A nanobody against a bacterial thioredoxin-like protein

Near the very end of a thioredoxin-like protein from Oryzihumus leptocrescens sits a leucine, a greasy helical residue followed by nothing but a glutamate and an aspartate. That protein, or possibly one domain of it, is our target, and our binder is a nanobody. Every structure and binding effect we discuss is a computed prediction; none comes from the bench.

Here is the target: MRSDDGRVTVELLVVRDCAHAEAAGIVLAHALAAEGLAPDFEVVLVDTAEQAQARRFVGSPSFVVDGRDLFESPDAVPGVACRVYGTARGLSGLPDESELRLALRAALED

And here is the starting nanobody: DVQLQASGGGSVQAGGSLRLSCVASQNLSEGARLGWYRQVPGSQRERVALIRKDDTKYAGSVEGRFTISRDNAKNSIYLQMNNLKPEDSAVYYCRARTDYKYWGQGTQVTVSS

Predicted structure:
């Protein structure tokens, strides 16, 4: 049994009072379960610009696996802000669950 | 703790075949993502082939030439490598991903022209 080496870490990064935090957690738990993982993750509050920079956090909510944003955008500027995702129906505060599952799968395969 | 043991590497001329084996020290979950990766000195380790249950995925450079398979009764995965090319030369590693990553020791594959 491994102690802690290589255990996947899953984090949901949000700003204080994020309107999408609960829905993001539900979608993330569903995606984890669908990919064969325990539906466990840590919720991390990002309150300051320094915290956002340290985490490369570009807005709330962000989905981070093994320290890497599942929807990494090289042009995005870190900051304490809301995040916008492109979906089949236009811009949203959350990604489609199917896109989250694909991103999670790609991270697990890396 | 799960240990992975890779074997089957060696030297072969271009056009030849090799079969790699990887044995796990204990049963892995049905949903575990199993695979083969390869690395040449000075490069990042790259994905070669993956299997989860019956779903398989291959790097484009090996598709049609390599076949990954799994034998759950033997806690093993295999990589059949046909029509080998010099650019396939690398250290090959097996990997199992559950909530944890497990890596095998490498096995060297050398393909000469």

Numbering runs straight along each chain, without an antibody scheme. Substitutions are always in the binder, and each mutant is compared with the parent, the best design so far. The starting nanobody has no reliably predicted placement on the target.

We begin in CDR3 with Asp99Asn, which is predicted to bind more weakly. It removes a negative charge at almost no change in size, but neither version docks convincingly, so we have no contacts to explain the difference.

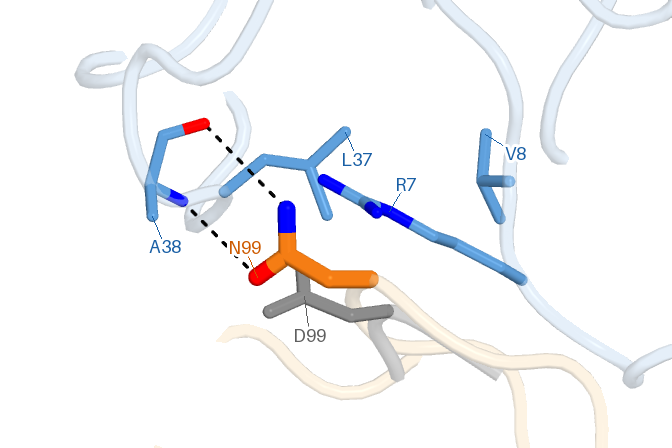
Asp99Asn near target Arg7, Val8, Leu37 and Ala38, with the old side chain gray, the new one orange and the target's residues blue. The close-ups each come from a single predicted structure, whose polar contacts are dashed; the text goes by what most predictions agree on, which may be fewer bonds.

Asp99Asn/Tyr100Arg/Lys101Ile comes out ahead in the prediction and becomes the parent. A defined complex now appears. Asn99 pairs its backbone with target Thr9, rests against Val10 and hydrogen-bonds to the backbone of Ala38 and Asp40. Arg100 lies along target Gly6, Arg7 and Val8, bonding to the Gly6 backbone, while Ile101 pairs main chains with Gly6 and leans on Thr9. CDR3 seems to run alongside the target much as a neighboring strand would. Asn99 did not achieve this alone, but we cannot divide the credit further.

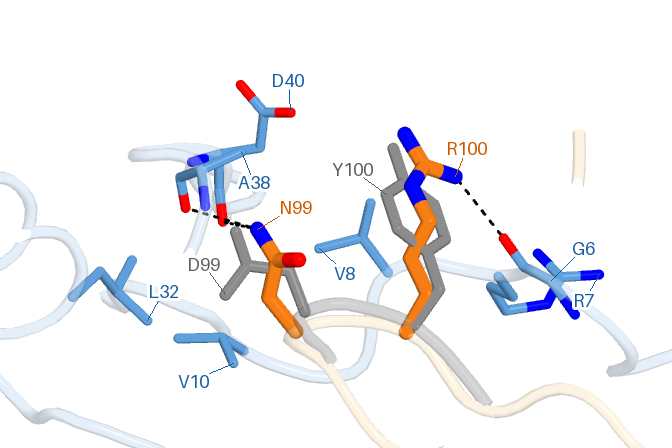
Asp99Asn and Tyr100Arg, with the old binder laid onto the new pose, beside target Gly6 to Val8, Val10, Leu32, Ala38 and Asp40.

Asn99His/Arg100Tyr is strongly disfavored by the calculation, and the docking becomes uncertain. Rings replace the amide that reached the backbone of target Ala38 and Asp40 and the flexible chain that followed Gly6 to Val8. Either may fit poorly.

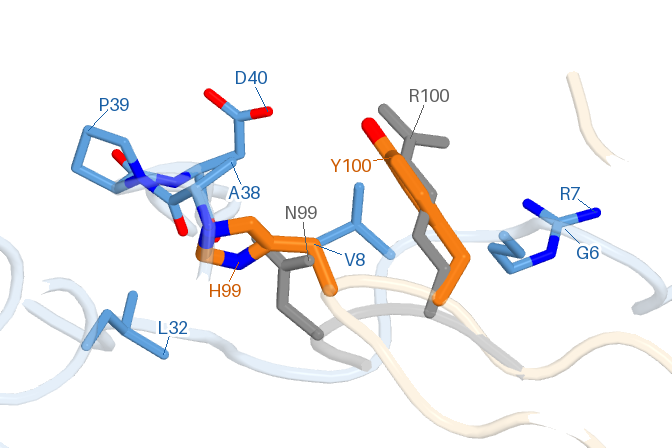
Asn99His/Arg100Tyr laid onto the parent's pose, near target Gly6 to Val8, Leu32 and Ala38 to Asp40.

Gly31Pro/Arg95Tyr falls far behind, with no dependable complex. In the parent, Gly31 of CDR1 just brushes target Glu35, Gly36 and Leu37, and Arg95 of CDR3 hydrogen-bonds to the backbone of target Asp110. Proline restricts the loop and tyrosine gives up arginine's charge, so both are suspects.

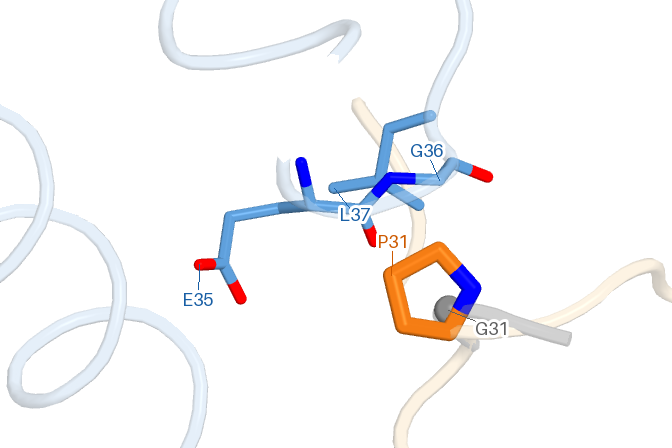
Gly31Pro laid onto the parent's pose, beside target Glu35, Gly36 and Leu37.

For Gly31Asn/Asn99Tyr/Arg100Asp, the prediction is much weaker binding and no settled placement. This mutant adds a side chain near target Gly36, enlarges the residue against Val10 and reverses the charge beside Gly6. An extra acid plausibly suits this acid-rich site badly, though its effect is not isolated.

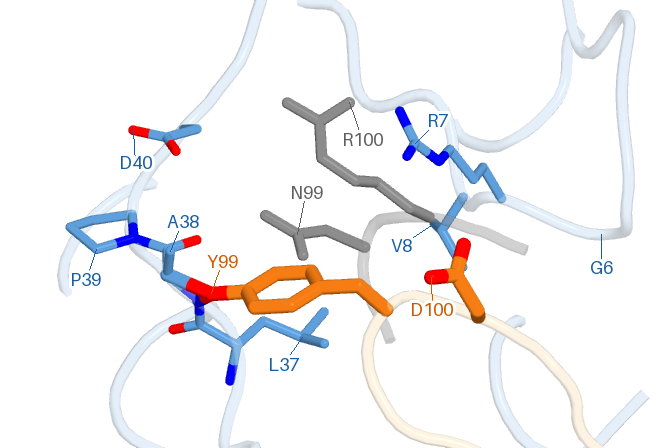
Asn99Tyr and Arg100Asp near target Gly6 to Val8 and Leu37 to Asp40.

The calculation also goes heavily against Gly31Pro/Arg33Glu, which cannot be placed with confidence. Arg33, in CDR1, forms salt bridges with target Glu35 and Glu109 and lies against Leu108, although it is close to the like charge of Arg105. Glutamate would face those acids with a negative charge, but the proline could be responsible too.

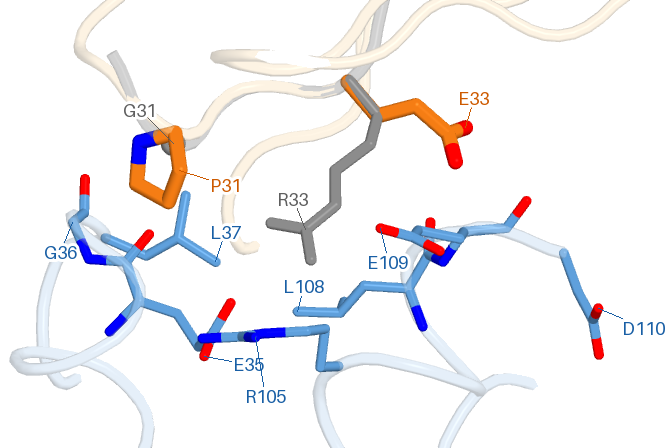
Gly31Pro/Arg33Glu laid onto the parent's pose, near target Glu35 to Leu37, Arg105 and Leu108 to Asp110.

Ser29Phe, on its own, is predicted to bind far more weakly. The CDR1 serine hydrogen-bonds to the backbone of target Gly36; with phenylalanine there is no trustworthy pose. A small polar group probably suits this stretch of main chain better than a large nonpolar ring.

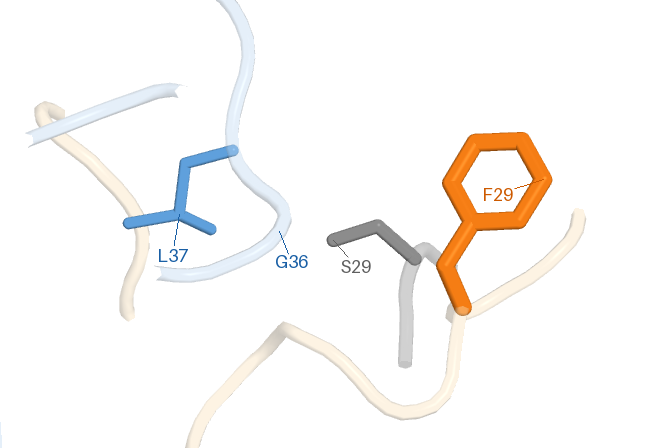
Ser29Phe laid onto the parent's pose, beside target Gly36 and Leu37.

Leu50Phe/Ile101Trp comes out well behind and loses the defined complex. Leu50, in CDR2, only grazes target Glu109, while Ile101 sits against Thr9 and pairs with Gly6. Both side chains grow, so crowding is a reasonable guess.

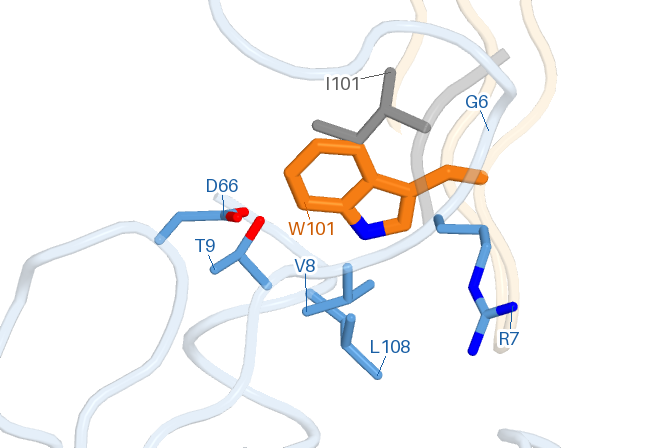
Ile101Trp among target Gly6 to Thr9, Asp66 and Leu108.

Arg52Lys/Arg97Leu is disfavored by a wide margin, again without reliable docking. The CDR2 change keeps a positive charge near target Arg105. The CDR3 change looks more drastic: Arg97 hydrogen-bonds to target Thr9, forms a salt bridge with Asp66 and packs against Leu108, and leucine could supply only the packing. Still, neither is tested separately.

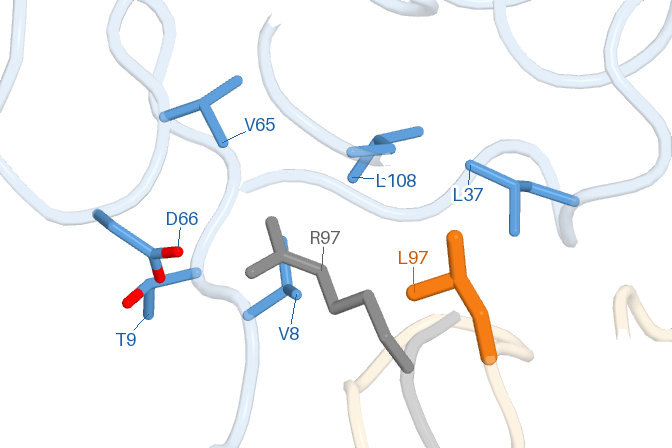
Arg97Leu near target Val8, Thr9, Leu37, Val65, Asp66 and Leu108.

With Gly31Tyr, predicted binding is much weaker and the placement is lost. Here position 31 changes alone. Glycine's light touch on target Glu35 to Leu37 may mean that there is little room for a side chain, or the loop may need its flexibility. Either reading fits the proline and asparagine mutants.

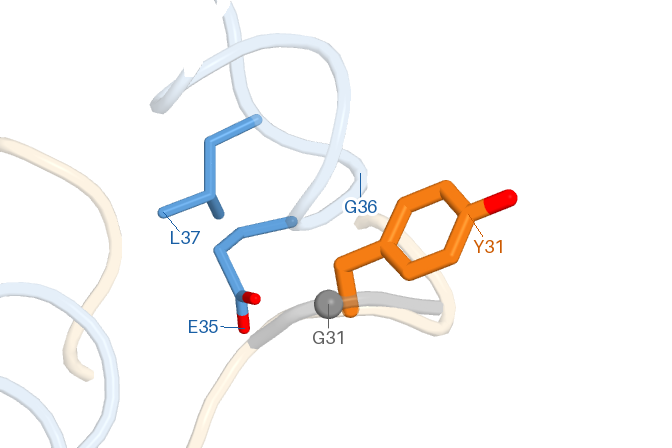
Gly31Tyr laid onto the parent's pose, beside target Glu35, Gly36 and Leu37.

Asp54Gly is favored by the calculation, and we carry it forward. Neither residue at this CDR2 position keeps a steady contact with the target, so contacts do not explain the gain. Perhaps the loop turns more easily, or one less negative charge helps.

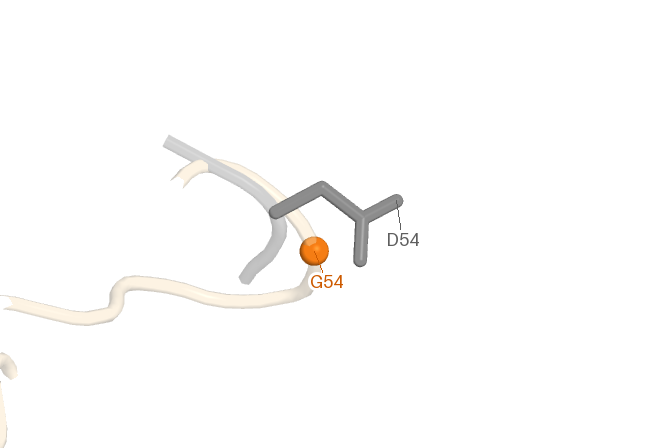
Asp54Gly, with no target residue close enough to be drawn.

Arg33Met/Asn99Thr is predicted to bind more tightly and takes over as parent. Methionine gives up the salt bridges to target Glu35 and Glu109, but keeps the packing on Leu108 and Glu109 and brings no charge near Arg105. Thr99 retains the backbone pairing with target Thr9 and drops the bond to Ala38. It packs against Val10, Leu32 and Asp40 and hydrogen-bonds to Asp40, as suits a side chain with both a methyl and a hydroxyl. Meanwhile, binder Arg52 gains a bond to the Glu35 backbone and contact with Leu108.

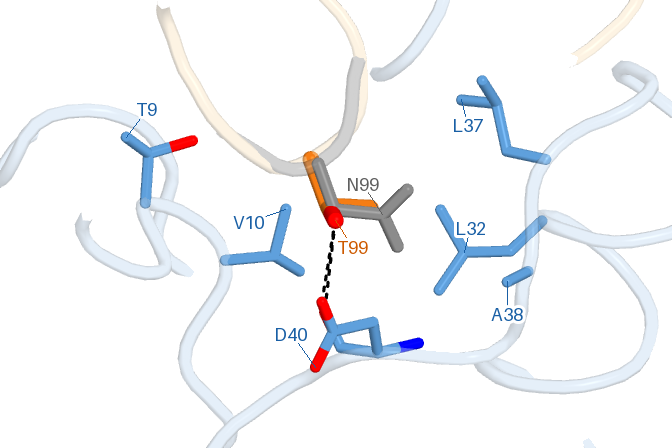
Asn99Thr among target Thr9, Val10, Leu32, Leu37, Ala38 and Asp40.

The reversion Met33Arg comes out far behind. Methionine's packing on target Leu108 and Glu109 gives way to no clear complex at all. So methionine matters with Thr99 present, although arginine was tolerated alongside Asn99. A neutral chain may sit more comfortably between Leu108 and Arg105, but the contacts do not explain that dependence on context.

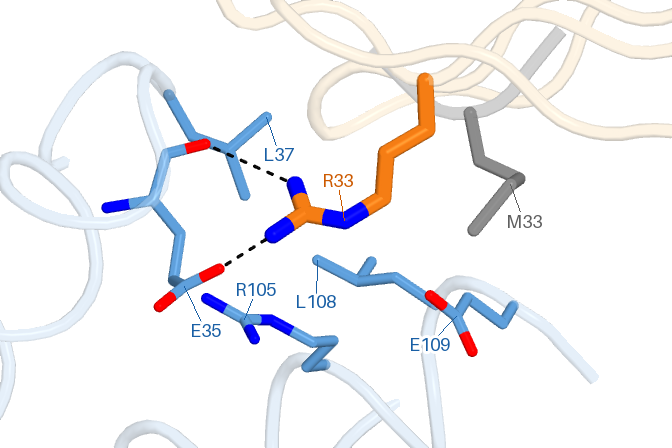
Met33Arg near target Glu35, Leu37, Arg105, Leu108 and Glu109.

Met33Leu/Arg100Gly is predicted to bind much more weakly, though it still docks. Leucine keeps methionine's contacts with target Leu108 and Glu109. Glycine, however, only skims the target, losing arginine's bond to Gly6, its packing along Gly6 to Val8 and the salt bridge it makes with Asp40 in this parent. Its neighbors suffer too: Thr99 leaves target Leu32, and Ile101 no longer packs on Thr9. That points toward position 100 without clearing the leucine.

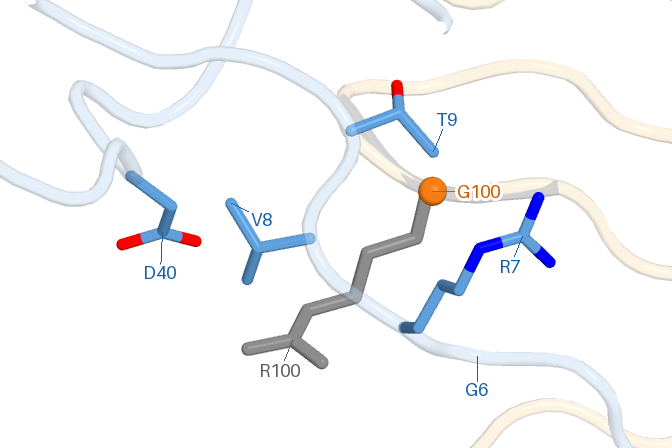
Arg100Gly beside target Gly6 to Thr9 and Asp40.

The calculation strongly disfavors Tyr102Gly. This CDR3 tyrosine rests on target Gly6, and without it the docking is unreliable. We may be losing that contact, or making the loop too floppy beside its paired backbone.

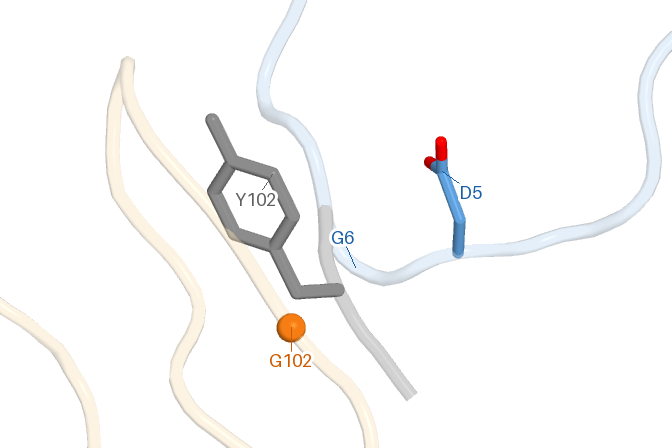
Tyr102Gly beside target Asp5 and Gly6.

Thr99Asn/Arg100Asn comes out behind the parent. Asn99 bonds to the backbone of target Ala38 and Asp40, but lacks threonine's packing and its pairing with Thr9. Asn100 touches only Arg7, with no salt bridge to Asp40. Since Asn99 paired with Thr9 when arginine was next door, the two positions probably work together.

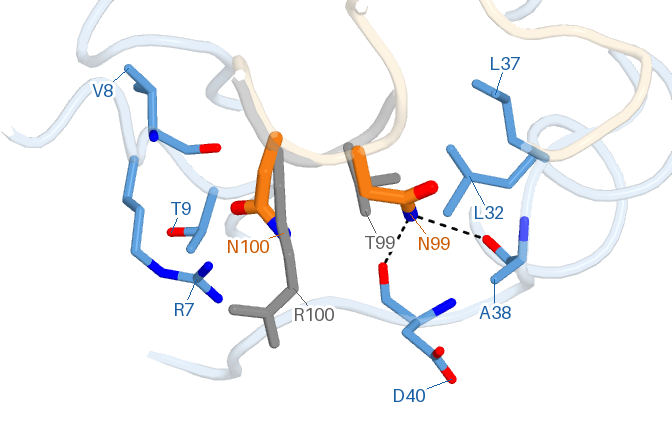
Thr99Asn/Arg100Asn near target Arg7 to Thr9, Leu32, Leu37, Ala38 and Asp40.

Gly31Phe/Lys53His is heavily disfavored and yields no firm pose. In this parent Gly31 pairs its backbone with target Gly36, while Lys53 of CDR2 lightly touches Ala34 to Gly36. A ring at 31 recalls the tyrosine result, leaving histidine's effect unknown.

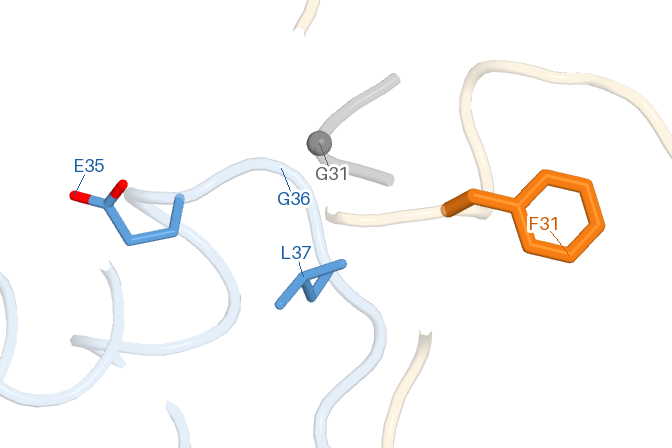
Gly31Phe laid onto the parent's pose, beside target Glu35, Gly36 and Leu37.

Lys53Arg/Tyr102Lys is predicted to bind more tightly, and we keep both substitutions. Where lysine made only glancing contact, Arg53 hydrogen-bonds to the backbone of target Ala34 and packs against Glu35, despite nearing Arg101. Lys102 trades contact with target Gly6 for a salt bridge to Asp5, so a ring is not essential there. Binder Glu30 and Ile101 lose their packing on Gly36 and Thr9, respectively. Either substitution could account for the net gain.

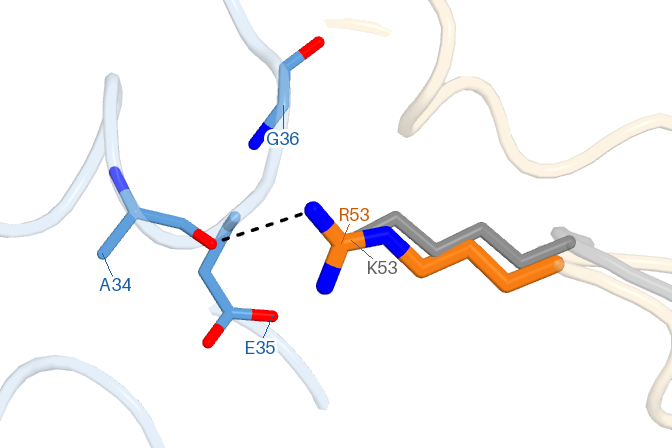
Lys53Arg beside target Ala34, Glu35 and Gly36.

That mutant, Arg33Met/Lys53Arg/Asp54Gly/Asp99Thr/Tyr100Arg/Lys101Ile/Tyr102Lys relative to the start, is the best overall. It comes out far ahead of the starting nanobody in the prediction, with a confidently modelled interface.

Its sequence is: DVQLQASGGGSVQAGGSLRLSCVASQNLSEGAMLGWYRQVPGSQRERVALIRRGDTKYAGSVEGRFTISRDNAKNSIYLQMNNLKPEDSAVYYCRARTTRIKWGQGTQVTVSS

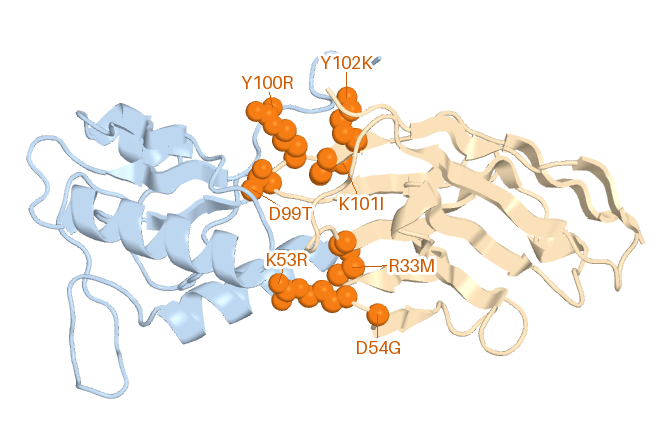
The final complex, with the target pale blue, the binder pale orange and side chains that differ from the start as orange spheres.

So what does this target want? The predictions favor a CDR3 whose backbone pairs with target Thr9 and Gly6, through binder positions 99 and 101. They favor a compact threonine at 99 against Val10 and Leu32, and a long arginine at 100 reaching Asp40. At 33 they prefer neutral methionine against Leu108, and at 31 a glycine close to Gly36.

Around that core, the favored design meets the target's acids with positive side chains: binder Arg97 with Asp66, Lys102 with Asp5, Arg52 with Glu35 and Lys57 with Glu109. Its Arg53, Arg95 and framework Arg47 bond to target backbone. Most of these are not tested singly, and positive charge is not welcome everywhere, as position 33 shows. The predictions argue against large rings at 29 and 31, arginine at 33 alongside Thr99, and glycine at 102. Less directly, they discourage rings at 99 to 101, a short side chain at 100, and new acids facing this acidic surface.